A tyrosine on one helix of the target, an AraC effector-binding domain-containing protein from Caulobacter, lay against two helices of an 81-residue minibinder. All structures and binding changes described here were computed predictions, not laboratory measurements.

Target: MTHSAHPPPALTGEPRIEQSPPLRLVGLARDYALDDPGMLAALPRQWAEFAPRMLGLAHQGTLVAFGVALPTNDPSRLRYMAAVPASPGPQPEDLEVLDLPAGSYLVHPHLGHVSTLYRTVEGACAGLEAPAGKPGFLEYYGPGFDPETGLGDLEVWTPLEDQR

Starting binder: MKKDFDYAILHLVIYAAITEVKNLEDEELLEKWREIIKAFKKADGDKDKYKKVRKALRELFERIDEKIEELLEEEEEEEEE

Computed backbone of the complex, before any changes:
């Protein structure tokens, strides 16, 4: 007696190409060893550390957030930034600022719980190389994302190579 | 270049999968996960071997989803009693 379609409905929706204006992000960046199992508990703690700062950084009443995989010299390590779009003006000195130029992204919607977002990251990034000077990927947490349910408005953005 | 972005992403994804595997408390899934990380480390930059690791990882995702479905069906049967 089967309950649902087999295979299950896709966790990752059809990708689309989006043009992004320049983005200035402010947040907390941390380095992790990728083979350290403690990293997995540390990512939620990084967001919990950043969360009290997020509302003070947002101006428009609608909060969006980004998790940014930053390039490193050591591919066995991840630099990850928990961030929000910066408001105008100076930013706190204890936070990191990342400026992303205007550009194109391939955007994969994530249709499941945030705990499975890493699966959409795998699908979005498999076999690709990040363009020079850009993040490897961004997780986008949109205005409909509900941290209590872990659902809604989740996307993985991967930068596309620019050509003018 | 010894390792690249594809290595980093695959490394991240394999270790992120352990949370789902451990939450299900299923030894077959855990053993499959162990085989995947071992194969990943042995691949050591070999693109053809990474393709096999990704295939195994996606099969692990399918098995995780099957286990979740089984557990949900068990919950539905208990509620109907």
């Amino acid at each position: 007696m089967t309950h649902s379609a087999h295979p299950p409905p896709a966790l990752t929706g059809e990708p689309r190409i989006e043009q992004s204006p320049p983005l200035r992000l402010v947040g907390l960046a941390r380095d992790y060893a990728l083979d350290d199992p403690g990293m997995l508990a540390a990512l939620p703690r990084q967001w919990a550390e950043f969360a009290p700062r997020m509302l003070g950084l947002a101006h428009q009443g609608t909060l969006v957030a980004f998790g940014v995989a930053l390039p490193t010299n050591d591919p066995s390590r991840l630099r990850y930034m928990a961030a929000v779009p910066a408001s105008p003006g100076p930013q706190p000195e204890d936070l990191e600022v990342l400026d992303l130029p205007a550009g194109s992204y391939l955007v994969h919607p994530h249709l499941g719980h945030v705990s499975t977002l890493y699966r959409t990251v795998e699908g979005a990034c498999a076999g690709l190389e990040a363009p020079a000077g850009k993040p490897g990927f961004l997780e986008y947490y949109g205005p409909g994302f509900d941290p209590e349910t872990g659902l809604g408005d989740l996307e993985v953005w991967t930068p596309l190579e620019d050509q003018r | 270049m010894k390792k690249d972005f594809d290595y980093a992403i695959l490394h991240l994804v394999i270790y992120a999968a352990i949370t789902e595997v451990k939450n299900l408390e299923d030894e077959e899934l855990l053993e499959k996960w162990r085989e995947i990380i071992k194969a990943f480390k042995k691949a050591d930059g070999d693109k053809d071997k990474y393709k096999k690791v990704r295939k195994a990882l996606r099969e692990l995702f399918e098995r995780i989803d099957e286990k979740i479905e089984e557990l949900l069906e068990e919950e539905e049967e208990e509620e109907e009693e």

That tyrosine, target Y118, sat beside the charged R119 and E122. Binder helix 1 ran from there across a nonpolar target surface including L34, L78 and F137, while helix 3 supplied salt bridges. Each round altered the template, meaning the best binder so far. Changed residues always belong to the binder, and their contact partners to the target.

## Round 1: F5W+A8V+H11Q+E69L

F5 lay against target C125, E129 and G136, A8 grazed L34 and P75, H11 met L34 and D35, and E69 hydrogen-bonded to S4. After these changes, predicted affinity was lower. The variant could not be placed reliably, and no single change could be blamed.

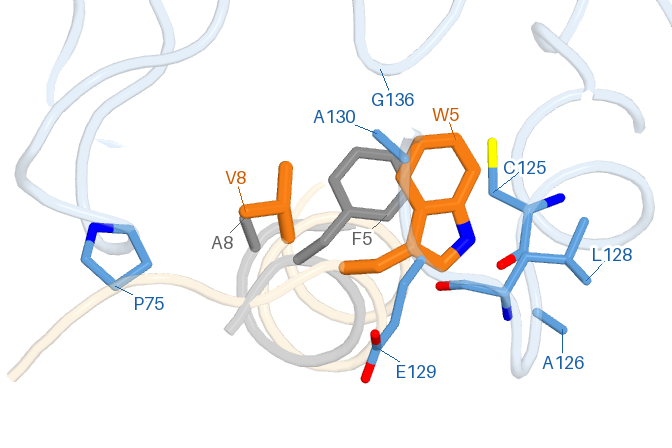
F5W and A8V overlaid on the template pose near target P75, C125, E129 and G136, with old side chains gray, new ones orange and target residues blue. Throughout, dashed lines are the polar contacts of just the one model drawn; the text counts only contacts that most of the models share.

## Round 2: D4Q+L12H+E20P+D65E

D4 sat near the like-charged target E129, and L12 nestled among L34, M39, L78 and F137. E20 engaged Y118 and, like D65, paired with R119. Against the template, the variant was predicted to bind far more weakly. Its pose was uncertain, but a proline within a helix and a polar ring in a nonpolar patch were both plausible liabilities.

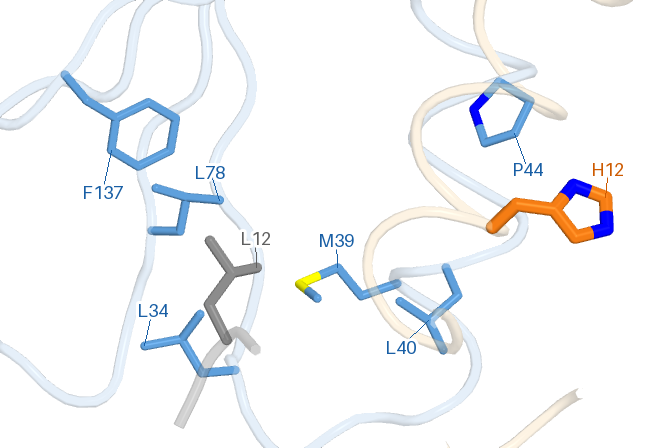
L12H overlaid near target L34, M39, L78 and F137.

## Round 3: F5Y+Y15H+E20Y+E69Q

F5 contacted target C125, E129 and G136, Y15 rested on D35, E20 held Y118 and R119, and E69 bonded to S4. Compared with the template, this binder showed a large loss of predicted affinity. No dependable pose emerged, though removing the charge opposite R119 may have contributed.

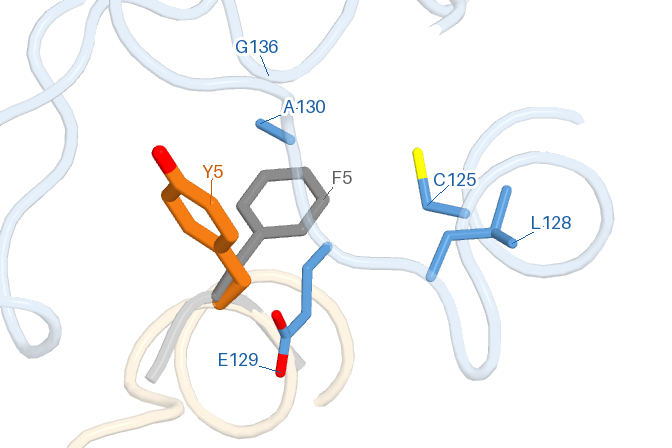
F5Y overlaid near target C125, E129 and G136.

## Round 4: Y7E+R54S+D65L+E69P

Y7 covered target P75 and S76, R54 brushed E122 and A126, D65 paired with R119, and E69 reached S4. The mutant was expected to bind less avidly than the template. Its contacts were unresolved; possible causes included the missing aromatic ring, the lost salt bridge and a proline in helix 3.

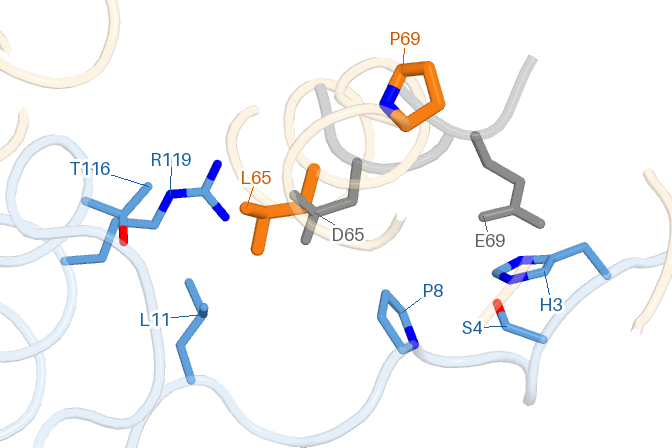
D65L and E69P overlaid near target S4 and R119.

## Round 5: D6A

D6 made only glancing contact with target G127. In predicted binding, the variant underperformed the template. It had no reliable pose, and so marginal a contact did not explain the loss.

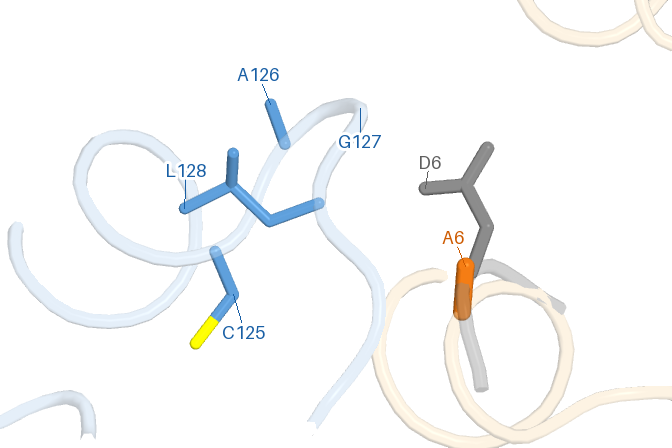
D6A overlaid near target G127 and L128.

## Round 6: E20N

E20 lay against target Y118, hydrogen-bonded to it and formed a salt bridge with R119. The change amounted to a large downgrade in modelled binding. New contacts could not be assigned, but asparagine, shorter and uncharged, probably could not serve both partners.

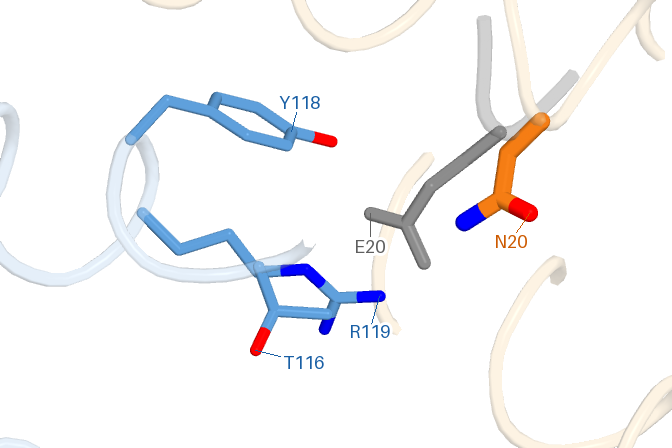
E20N overlaid near target T116, Y118 and R119.

## Round 7: E20L

Leucine replaced the same glutamate beside target Y118 and R119. After E20L, predicted affinity was far lower, and the placement was doubtful. Leucine offers nonpolar bulk without charge or side-chain hydrogen bonds. Together with E20N, this suggested that the carboxylate itself mattered.

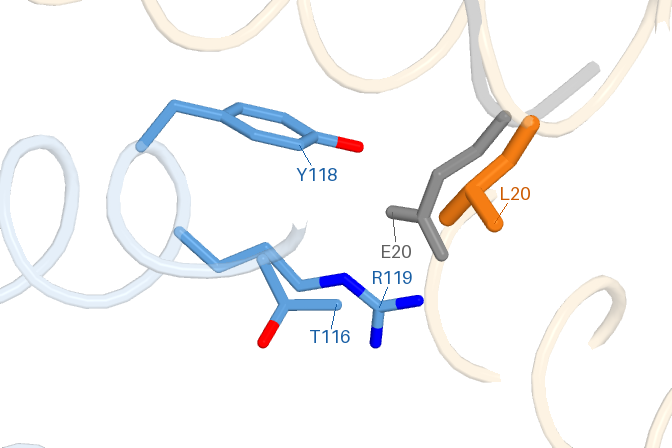
E20L overlaid near target T116, Y118 and R119.

## Round 8: A16G

The A16 methyl group rested against target Y118. Variant and template were predicted to bind about equally, so the change was not kept. G16 only skimmed L40 and Y118, which implied that the methyl had contributed little.

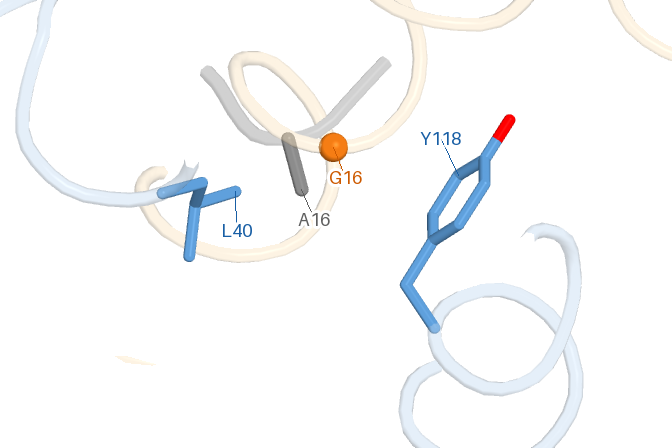
A16G beside target L40 and Y118.

## Round 9: H11Q+E20V+R58Q+F61D

H11 touched target L34 and D35, E20 and F61 both engaged Y118 and R119, and R58 paired with E122. Relative to the template, the binder showed a large loss of computed affinity. No pose was trustworthy. Removing two salt bridges and an aromatic contact together probably undermined the grip on this target helix.

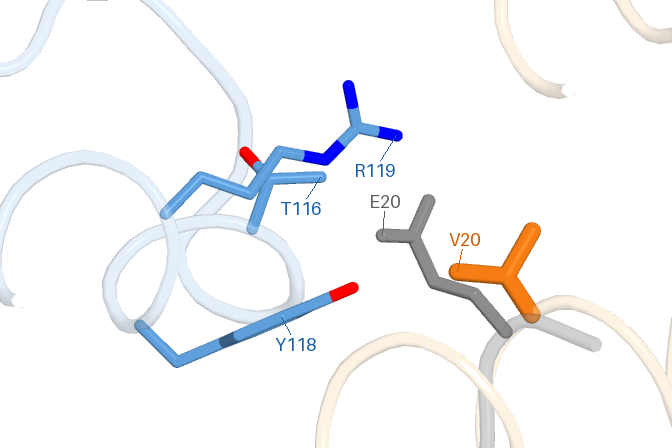
E20V overlaid near target T116, Y118 and R119.

## Round 10: D6T

Threonine replaced the aspartate that grazed target G127. The mutant was expected to bind much as the template did, and was not adopted. T6 lightly touched L128, while binder Y7 lost its contact with P75. Given the D6A result, position 6 may have preferred a polar side chain.

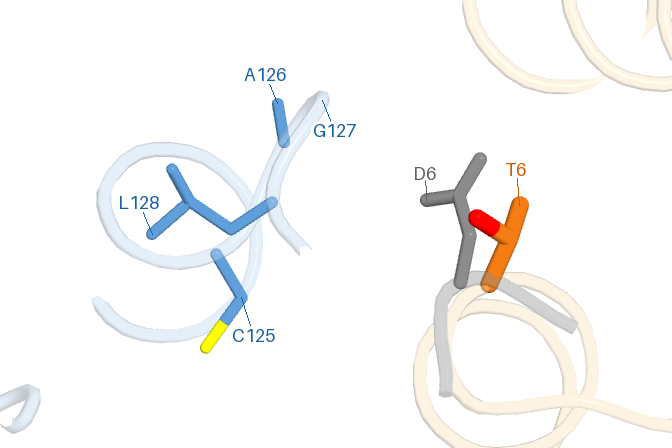
D6T beside target G127 and L128.

## Round 11: F5N+D6S+L12A+F61Y

F5 met target C125, E129 and G136, D6 bordered G127, L12 filled the patch around L78 and F137, and F61 leaned on Y118 and R119. The variant's predicted binding fell far short of the template's. Its geometry was uncertain, but the loss of two large hydrophobic side chains from helix 1 was a likely factor.

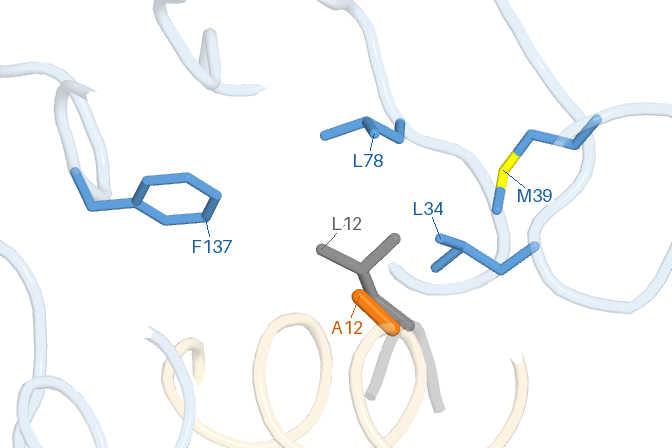
L12A overlaid near target L34, M39, L78 and F137.

## Round 12: F5D+D6L+Y7F+D65E

F5 lay by target C125, E129 and G136, D6 by G127, Y7 on P75 and S76, and D65 opposite R119. The set was a downgrade in predicted binding and gave no clear pose. An acid near target E129 may have been repelled, although that change was not tested alone.

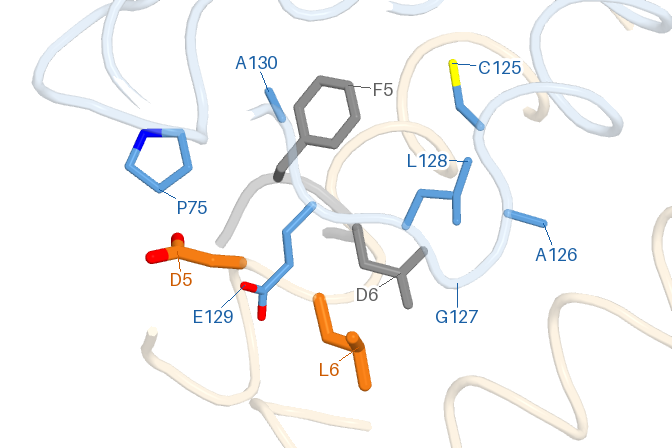
F5D and D6L overlaid near target C125, G127 and E129.

## Round 13: D65E

D65 formed a salt bridge with target R119. After D65E, computed affinity was lower, and the new contacts could not be established. Because the charge was preserved, the extra methylene presumably suited the geometry less well.

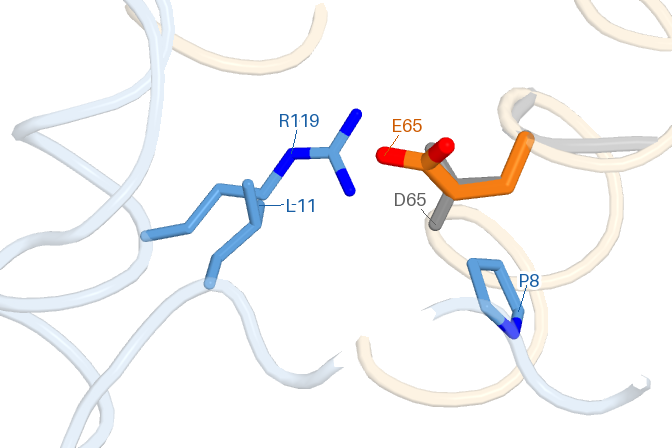
D65E overlaid near target P8, L11 and R119.

## Round 14: L12E

L12 sat among target L34, M39, L78 and F137. Set against the template, the variant was predicted to bind more weakly. Its position was unresolved, but burying a carboxylate among nonpolar groups is costly. Losing hydrophobic contact here would also fit the earlier sets containing L12H and L12A.

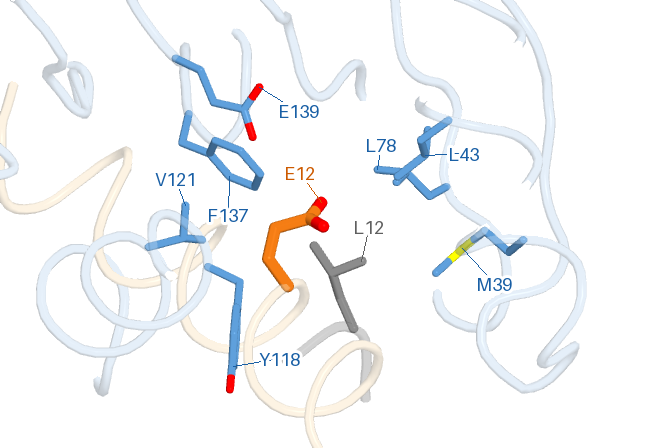
L12E overlaid near target M39, L78, F137 and E139.

## Round 15: F5W

F5 lay against target C125, E129 and G136. Compared with the template, still the starting design, the F5W binder showed a large gain in predicted affinity and became the new template.

W5 kept G136 but otherwise took new partners: A69, L70, P71, L78 and P135. Binder M1 gained a backbone hydrogen bond with target A132, binder K2 gained packing and a salt bridge with target E161, and binder Y7 lost target S76. The larger indole probably reached a nonpolar recess that phenylalanine had not. F5W had also been present in round 1, where one or more accompanying changes apparently outweighed it.

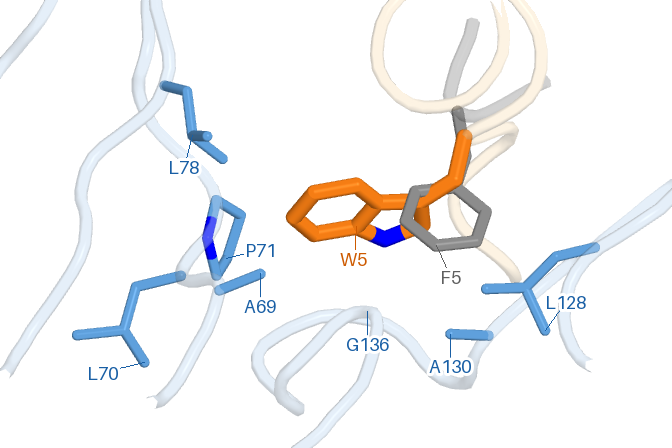
F5W beside target A69, L70, P71, L78 and G136.

## Round 16: D6E+A8T+Y15L+A16H

In the F5W template, D6 grazed target G127 and L128, A8 brushed L34, Y15 rested on D35 and P37, and A16 met Y118. The mutant was expected to bind far more avidly than the template, and all four changes were kept.

E6 had no persistent partner, T8 hydrogen-bonded to the P75 backbone, L15 lay against L34 and L40, and H16 spanned L40 and Y118. Binder W5 added target A130, and binder Y7 regained target S76. Binder M1 lost its bond to target A132, and binder K2 its packing against target E129 and E161. The new hydrogen bond and the coverage of L40 plausibly helped, but no change could be credited individually.

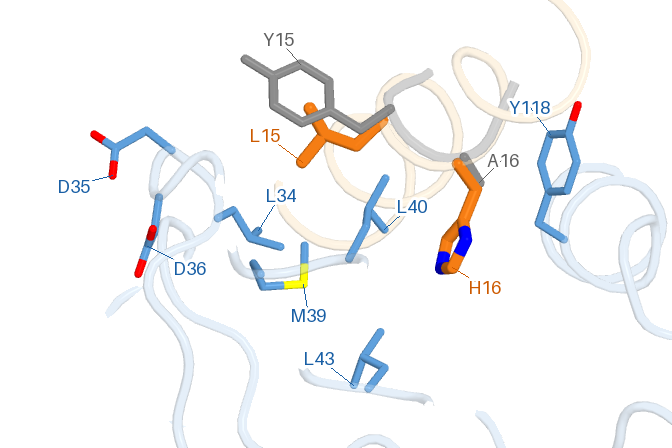
Y15L and A16H beside target L34, D35, L40 and Y118.

## The resulting design

The best design overall carried F5W+D6E+A8T+Y15L+A16H and had a confidently modelled interface, with predicted binding far better than at the start.

Final binder: MKKDWEYTILHLVILHAITEVKNLEDEELLEKWREIIKAFKKADGDKDKYKKVRKALRELFERIDEKIEELLEEEEEEEEE

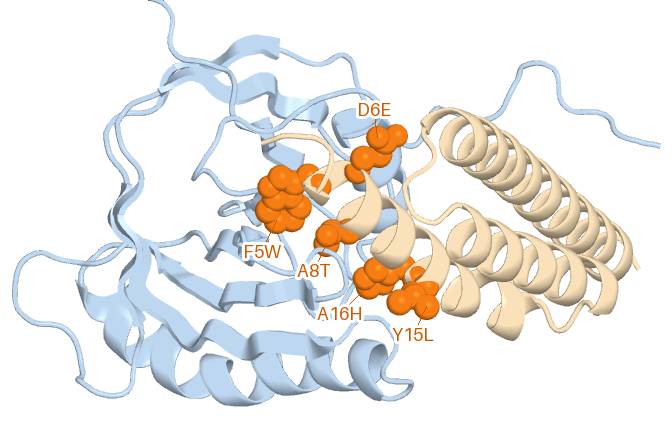
The final complex, with the target pale blue, the binder pale orange and side chains differing from the start as orange spheres.

Along binder helix 1, the predictions favored tryptophan at position 5, facing target A69 to P71, and leucine at 12, facing target L34, L78 and F137. As a group, they also favored threonine at 8 for the target P75 backbone, with leucine at 15 and histidine at 16 around target L40. Binder I9 and V13 added nonpolar contacts but were never varied.

Around target Y118 and R119, the predictions favored glutamate at binder position 20 and the shorter aspartate at 65. Binder F61 and R58 supplied aromatic packing and a salt bridge to target E122, respectively, although neither was tested alone. The predictions argued against neutral replacements at 20, an acid at 12, a longer acid at 65 and alanine at 6, and less directly against prolines within the helices.